Designing a minibinder for a GCN5-like acetyltransferase

An arginine on one of the target's helices sits at the centre of this site, touched by two helices and the tail of a 63-residue minibinder. The target is a GCN5-like N-acetyltransferase domain-containing protein from Betaproteobacteria. All structures and binding effects here are predicted by computer, not measured at the bench.

Target sequence: MITIRPATPEDLPALFAYLGEQLAENGRDGLLFQPMAPTTEGVPLAMRERFSAGMTSSPGHPGWRHVWIALDDDGAIAGHIDLRGRPEPASSHRTLLGMGVRHDLRRAGIGTRLVQEALAWARASGFAWVDLEVLSQNHKARALYVRMGFVETGEVPDLYRIEGQSIGAVSMSLRM

Starting binder: SEETMEERAARLAHKAVLPQGSDEQREAIRELREIIKNATPEERRKIIKIIQEMIRSARSNKF

Predicted complex (target, then binder):
């Protein structure tokens, strides 16, 4: 049984441990969680600050971030999704989406449920668009986003070079 | 306070990279300069690394 709920600041230690595990397993089975080499050093302090400060900022304020977590039967984090403010005030009608699901649970439909939660919140909050970036080789995530109504808006080939491998990225957007 | 120097630097660096135009951003930059000015060489290296990481992450669509 998977439970999905908004994260609170009290969840941050567990969330950072979870994200650190995802960064250490990055590239497993050819799937990259982030466009970087795997690391066991955990979530950098700068990124931890962006999460904690973002989660206490109201939507529309600089740096805001709203996070949901998926919890398994043991209360362990199985996945997460967030919506974030874009950097430019002129783009405040749009929000950026980021997501990750634990490797062993990707078949359980957790990604779809997380996207549904984030999109419902974005619609209720009055955002006009949701934007994301996904690695070109992540065909399963791209298909999931298409099923959820996202449209691919462009591809940048060879955007990243990771351990000698050239990797492109696809931008996708959903009009609310 | 239990906030470490590194944690304070991360908090100030985060305010410093957010969109321009606030007195809060300007104050954060000023405080960060003062911390760097008064830091030991070891502390300064850690603070500069945190600032570099914050700038890098602010330019990324990830995390």
């Amino acid at each position: 049984m998977i439970t999905i709920r908004p994260a609170t600041p009290e969840d941050l230690p567990a969330l950072f441990a979870y994200l650190g595990e995802q960064l250490a397993e990055n590239g497993r089975d050819g799937l990259l969680f982030q466009p970087m080499a795997p690391t066991t050093e955990g979530v950098p302090l700068a990124m931890r600050e962006r999460f904690s400060a973002g989660m206490t900022s109201s939507p529309g304020h600089p740096g805001w971030r709203h996070v949901w977590i998926a919890l398994d039967d043991d209360g362990a984090i199985a996945g997460h999704i967030d919506l974030r403010g874009r950097p430019e005030p002129a783009s405040s009608h749009r929000t950026l989406l980021g997501m990750g699901v634990r490797h062993d649970l990707r078949r359980a439909g957790i990604g779809t449920r997380l996207v549904q939660e984030a999109l419902a919140w974005a619609r209720a909050s009055g955002f006009a668009w949701v934007d994301l970036e996904v690695l070109s080789q992540n065909h399963k995530a791209r298909a999931l986003y298409v099923r959820m109504g996202f449209v691919e808006t462009g591809e940048v080939p060879d955007l990243y070079r990771i351990e000698g491998q050239s990797i492109g990225a696809v931008s996708m957007s959903l009009r609310m | 306070s239990e906030e470490t120097m590194e944690e304070r630097a991360a908090r100030l660096a985060h305010k410093a990279v957010l969109p321009q135009g606030s007195d809060e951003q300007r104050e954060a930059i000023r405080e960060l300069r003062e911390i760097i000015k008064n830091a030991t060489p070891e502390e300064r290296r850690k603070i500069i690394k945190i600032i570099q990481e914050m700038i890098r992450s602010a330019r990324s669509n990830k995390f």

Each round makes substitutions in the best binder so far, called the incumbent, and only a variant predicted to bind better replaces it.

Round 1 combines E6Y and S57N. Binder E6, in helix 1, grazes target L45, while S57, in helix 3, rests against target M47 and R50. In which direction does the pair push binding?

Result: Nowhere; predicted binding stays about level. Binder N57 hydrogen-bonds to target R50 and binder E53 forms a salt bridge with it, but the tail loses contacts, which may cancel the gains.

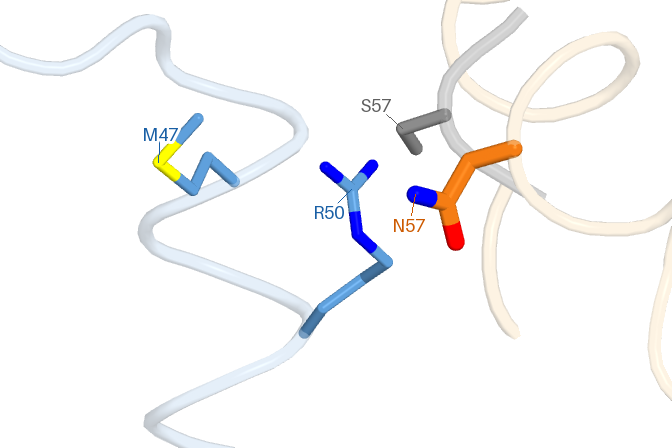
S57N beside target M47 and R50, with the old side chain gray, the new one orange and target residues blue. Dashes in these pictures mark polar contacts in a single prediction; some don't hold up in repeat predictions, and the text doesn't count them.

Round 2 tests A10V in helix 1, where alanine sits against target L45 and E49. Is this variant a poorer binder than the incumbent?

Result: Yes, it is predicted to be far poorer. No reliable bound arrangement emerges. Valine's branched side chain may be too bulky where the helices meet.

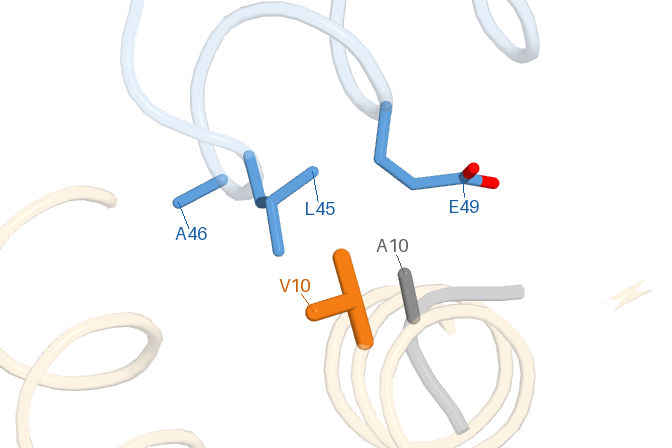
A10V with target L45, A46 and E49.

Round 3 makes M54Y in helix 3, where methionine lies across target A46, E49 and R50. Would this count as affinity maturation?

Result: No, computed affinity erodes sharply. The binder cannot be placed with confidence, perhaps because a rigid ring cannot follow the surface as flexible methionine does.

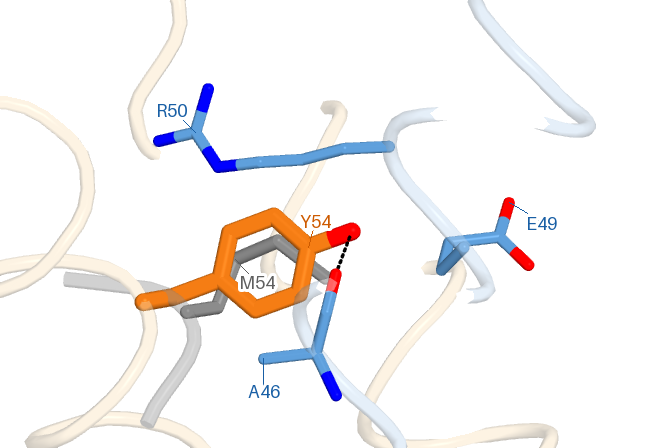
M54Y with target A46, E49 and R50.

Round 4 brings K62F to the tail. The lysine touches target P35 and holds target E133 through a salt bridge and a hydrogen bond to its backbone. Would K62F disrupt binding?

Result: No, it enhances predicted binding, and K62F enters the incumbent. The ring contacts target P35, E133, V134, L135, Y160 and A169. Covering this largely nonpolar patch probably outweighs the lost salt bridge.

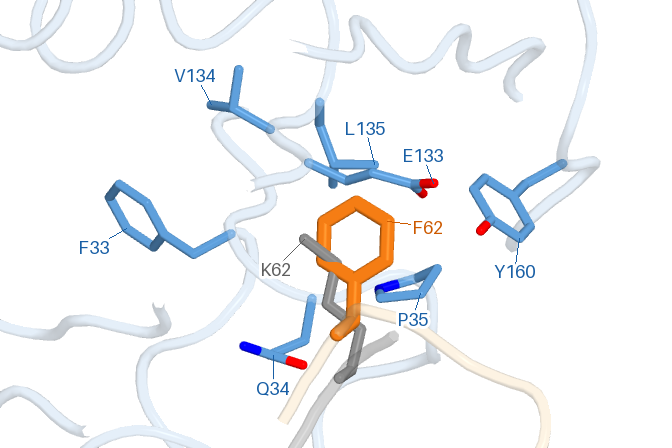
K62F among target P35, E133, V134, L135 and Y160.

Round 5 pairs H14N with F63K. Binder H14, in helix 1, leans on target E49 and R50, and the terminal F63 nestles among target L19, L23, Q34, V43, M47 and F51. Does the pair strengthen binding?

Result: No, modelled binding gets much weaker, with no dependable pose. A charge in that greasy pocket is a plausible cause, though H14N may share the blame.

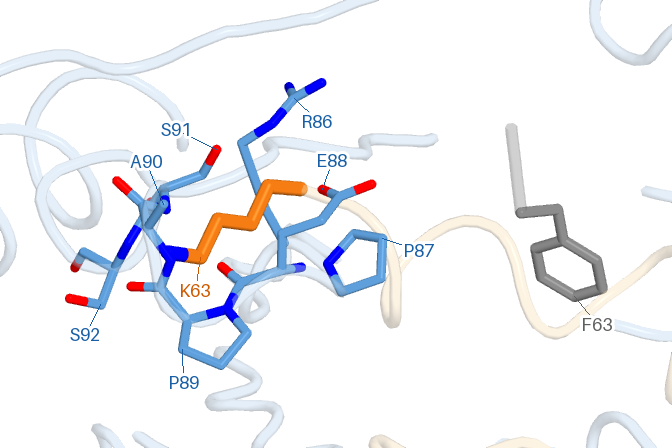
F63K, laid onto the earlier design's pose, with target residues R86 through S92.

Round 6 tries E53N in helix 3, where glutamate only brushes target P44 and A46. Does it make a better binder?

Result: No, a far worse one in the prediction. N53 still brushes target A46, and binder S57 loses a backbone hydrogen bond to target R50. These small shifts hardly explain the drop, though asparagine's poor fit to helices might.

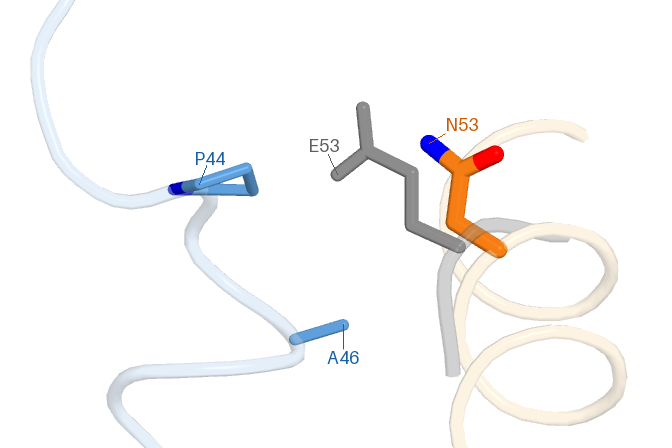
E53N near target P44 and A46.

Round 7 joins H14F to L18Y. Binder H14 meets target E49 and R50, and L18, in the following loop, meets target P62. Which way does the pair move binding?

Result: Upward, as computed, and both substitutions join the incumbent. F14 keeps the histidine's partners and adds target A53 and G63, while Y18 covers target P62 and G63. The larger rings probably fill this surface better, although this round cannot divide the credit.

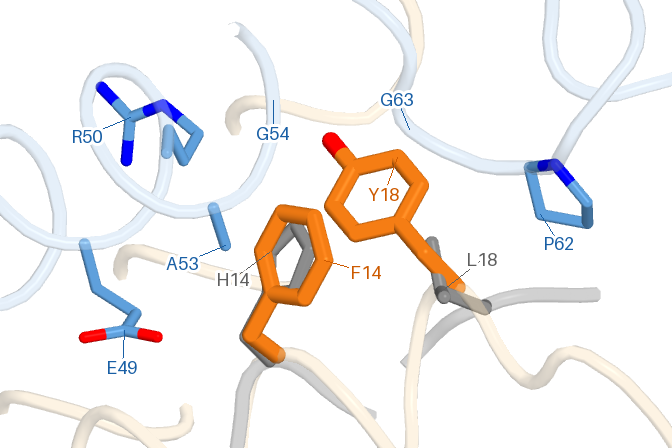
H14F and L18Y with target E49, R50, A53, P62 and G63.

Round 8 places Q20F in the same loop, where glutamine rests on target H61. Does the variant bind more poorly than the incumbent?

Result: Yes, it is expected to. F20 leaves target H61 and only skims target P87, suggesting that the ring finds no snug seat.

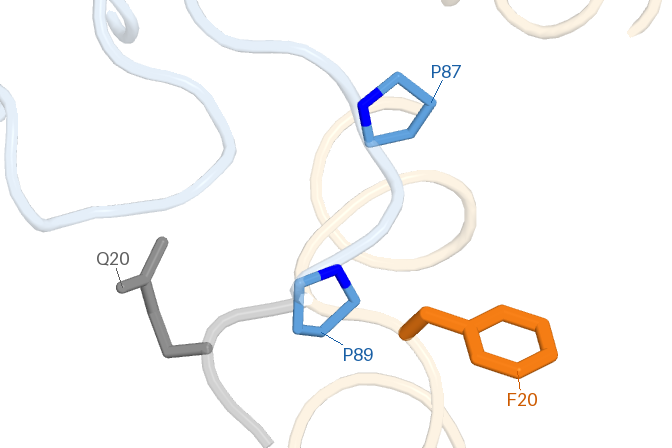
Q20F near target P87 and P89, with the old binder laid onto the new pose.

Round 9 tests Y18E, replacing the loop tyrosine that covers target P62 and G63. Would this mature affinity?

Result: No, predicted affinity erodes. E18 keeps target P62 but loses G63, and binder S57 and F63 lose contacts with target R50. A charged side chain seems a poor replacement for a ring lying over proline and glycine.

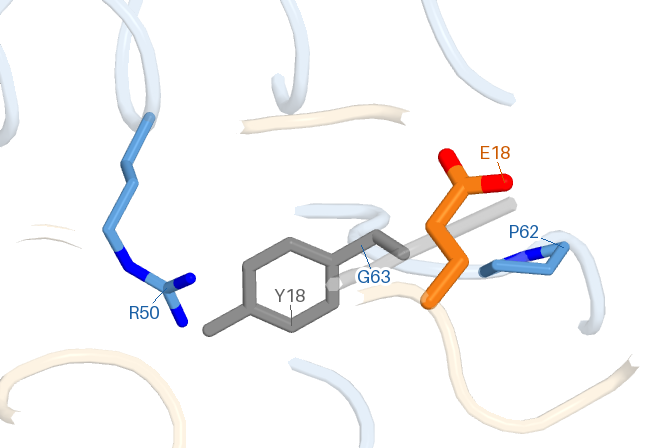
Y18E with target R50, P62 and G63.

Round 10 combines Q20L and E53Q. Binder Q20 contacts target H61, while E53 lightly touches target A46 and R50. Would the pair disturb binding?

Result: No, modelled binding looks undisturbed. L20 stays on target H61, and Q53 remains at the fringe, by target P44 and A46. The negative charge at binder position 53 appears dispensable.

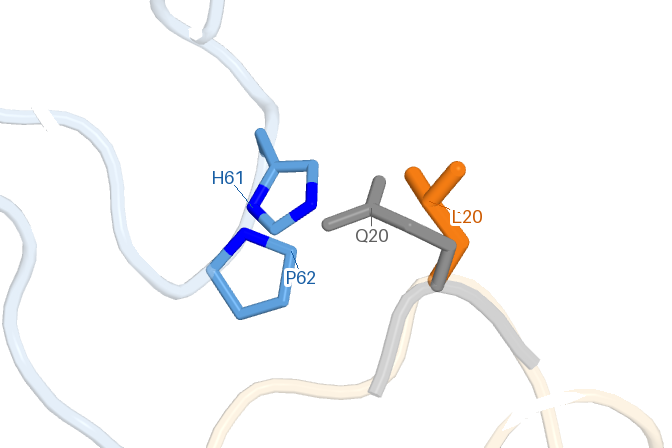
Q20L beside target H61 and P62.

Round 11 makes R11Q and Y18K. Binder R11, in helix 1, lies against target E49, and Y18 against target P62 and G63. Do they strengthen binding?

Result: No, computed binding is far weaker. Q11 retains target E49, but K18 loses target G63, and binder F63 loses backbone hydrogen bonds to target Q34 and R50. Removing the ring probably hurts, as in round 9, but R11Q may contribute.

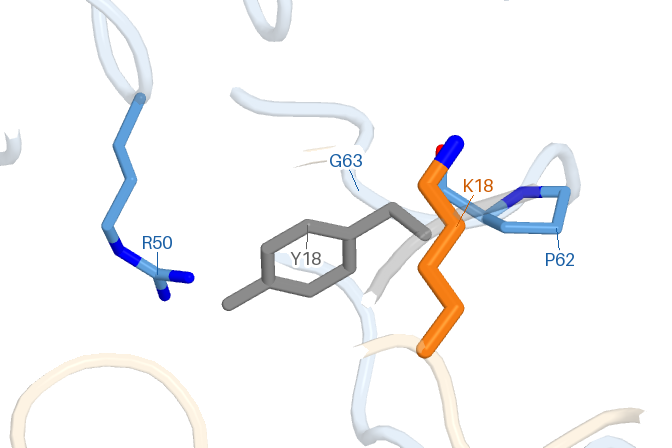
Y18K with target R50, P62 and G63.

Round 12 tries E6R, reversing a charge in helix 1 that scarcely reaches target L45. Does this make the binder better?

Result: No, it is predicted to be much the same. R6 also just grazes target L45, so the position is probably too peripheral for its charge to matter.

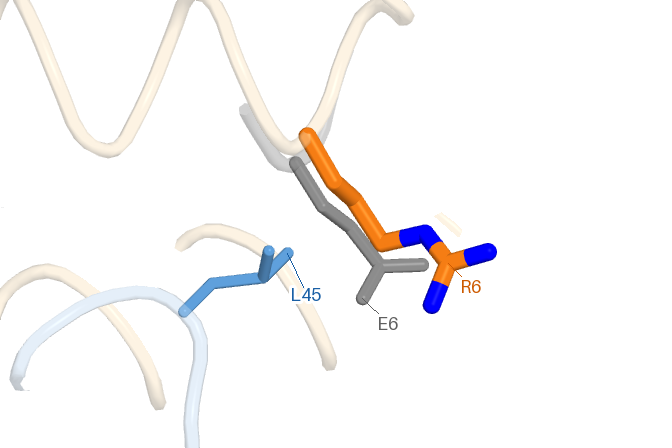
E6R near target L45.

Round 13 tests F14L in helix 1, where the ring spans target E49, R50, A53 and G63. In which direction does binding go?

Result: Steeply downward, by prediction. L14 keeps target E49 and R50 but falls short of A53 and G63. Made alone, this substitution suggests that the ring's reach and flat face matter more than greasiness by itself.

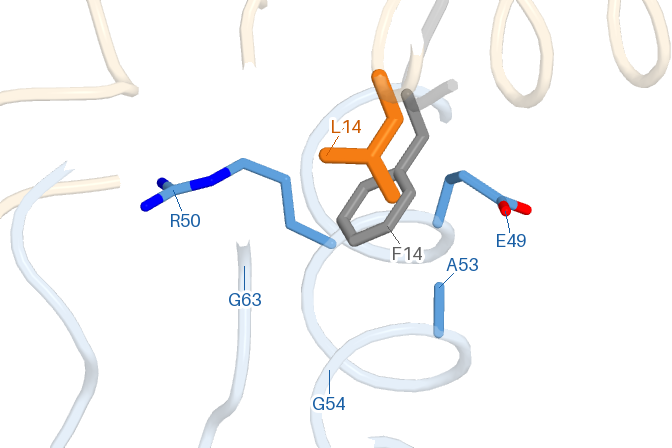
F14L with target E49, R50, A53 and G63.

Round 14 makes F62L in the tail, where phenylalanine contacts target Q34, P35, E133, V134 and L135. Is this variant a poorer binder than the incumbent?

Result: No, it is computed to be roughly equivalent, and F62 stays. L62 sits against target P35, E133 and Y160, so this patch seems to accept a sizeable nonpolar group without a ring.

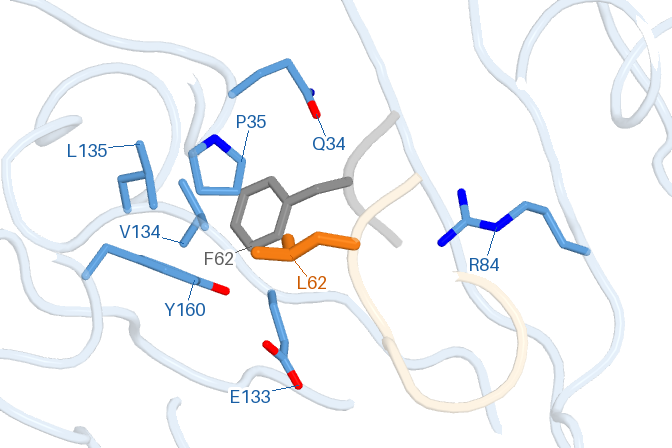
F62L among target Q34, P35, E133, L135 and Y160.

Round 15 pairs E6L with F62Y. Binder E6 skims target L45, while F62 occupies the patch around target P35 and makes a backbone hydrogen bond to target R84. Would the pair be considered affinity-maturing?

Result: No, predicted affinity stays flat. L6 remains marginal, and Y62 keeps target P35 and the bond to R84 but loses its other contacts. Those it retains may be enough.

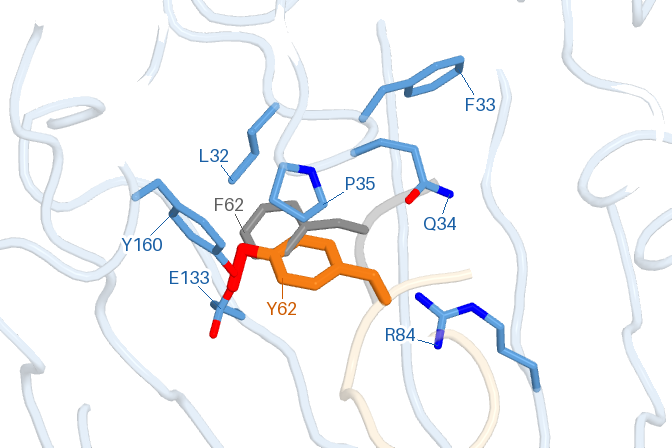
F62Y with target Q34, P35, R84, E133 and Y160.

Round 16 changes helix 1 with E7F and F14V. Binder E7 rests on target L45, and F14 on target E49, R50, A53 and G63. Would they disrupt binding?

Result: Yes, modelled binding is severely disrupted. F7 adds target E49, but V14 loses target A53 and G63. The echo of F14L points to the missing ring at position 14, although E7F is not tested alone.

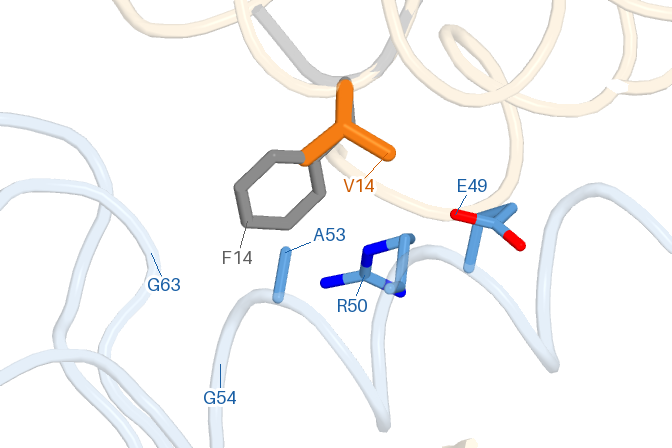
F14V with target E49, R50, A53 and G63.

Round 17 combines E7N and Y18L, altering the glutamate on target L45 and the tyrosine on target P62 and G63. Does binding strengthen?

Result: No, it is predicted to weaken. N7 hardly reaches target L45, and L18, the starting residue, loses target G63. Either loss could be responsible.

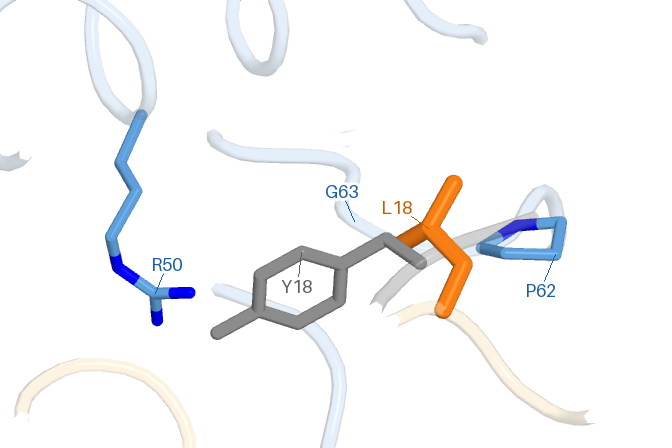
Y18L with target R50, P62 and G63.

Round 18 tests E53L in helix 3, where glutamate makes glancing contact with target A46 and R50. Does it yield a better binder?

Result: No, computed binding is little different, although L53 settles against target P44, A46 and M47. Leucine, glutamine and glutamate all suit helices better than asparagine, so helix stability may matter more here than contact.

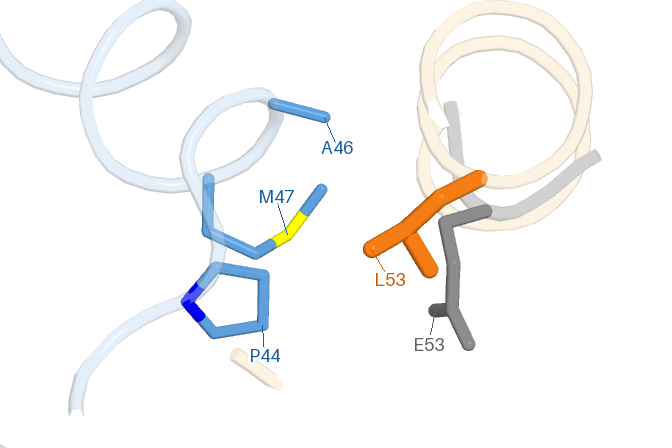
E53L with target P44, A46 and M47.

Round 19 makes R56Q and N61G. Binder R56, in helix 3, has no lasting target contact. N61, in the tail, touches target L96 and E133 and makes a backbone hydrogen bond to target R84. Which way does the pair push binding?

Result: Upward in the prediction, and both substitutions are kept. G61 makes backbone hydrogen bonds to target R84 and E133, binder F63 gains target G98 and M99, and Q56 stays out of steady contact. Glycine may let the tail seat more closely, but its effect is not separated from that of R56Q.

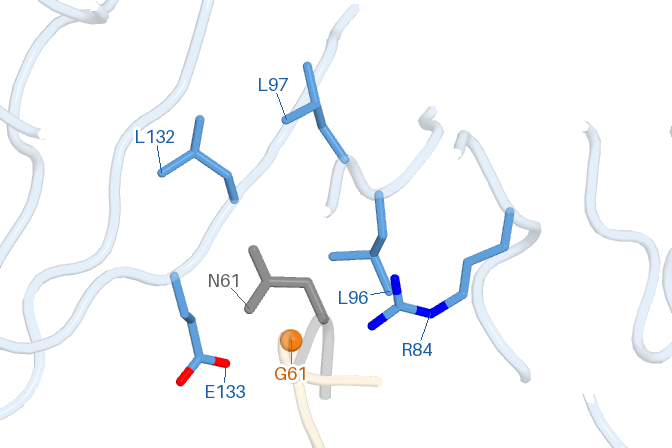
N61G with target R84, L96 and E133.

The best design overall carries H14F, L18Y, R56Q, N61G and K62F. It is predicted to bind far better than the start, with a confidently modelled interface.

Final binder: SEETMEERAARLAFKAVYPQGSDEQREAIRELREIIKNATPEERRKIIKIIQEMIQSARSGFF

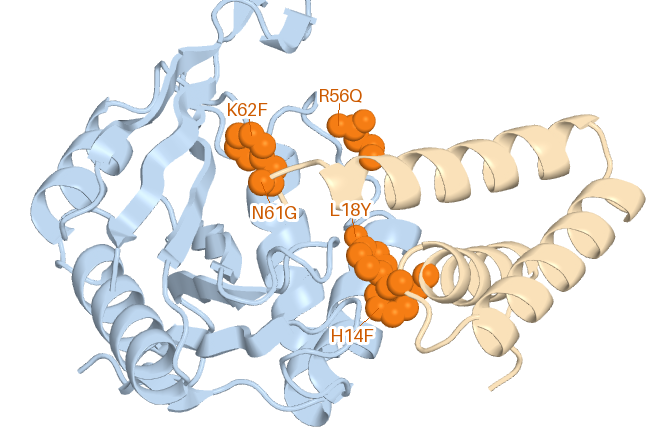
The final complex, with the target pale blue, the binder pale orange and side chains that differ from the start as orange spheres.

The predictions favor a binder that grips the target helix bearing L45, E49 and R50 while tucking its tail into the neighbouring pocket. Against that helix they favor small alanine at binder position 10 and flexible methionine at 54. Aromatic rings, F14 and Y18, extend the grip toward target A53, P62 and G63. In the tail they favor phenylalanine, leucine or tyrosine over lysine at 62, phenylalanine in the pocket at 63, and backbone hydrogen bonds to target R84 and E133 from glycine at 61, although positions 61 and 63 are tested only in paired substitutions.

Binder position 6 appears tolerant, and 53 accepts helix-friendly residues. The predictions argue against valine at 10, tyrosine at 54, smaller aliphatic residues at 14, charges at 18, phenylalanine at 20, asparagine at 53 and, less certainly, lysine at 63.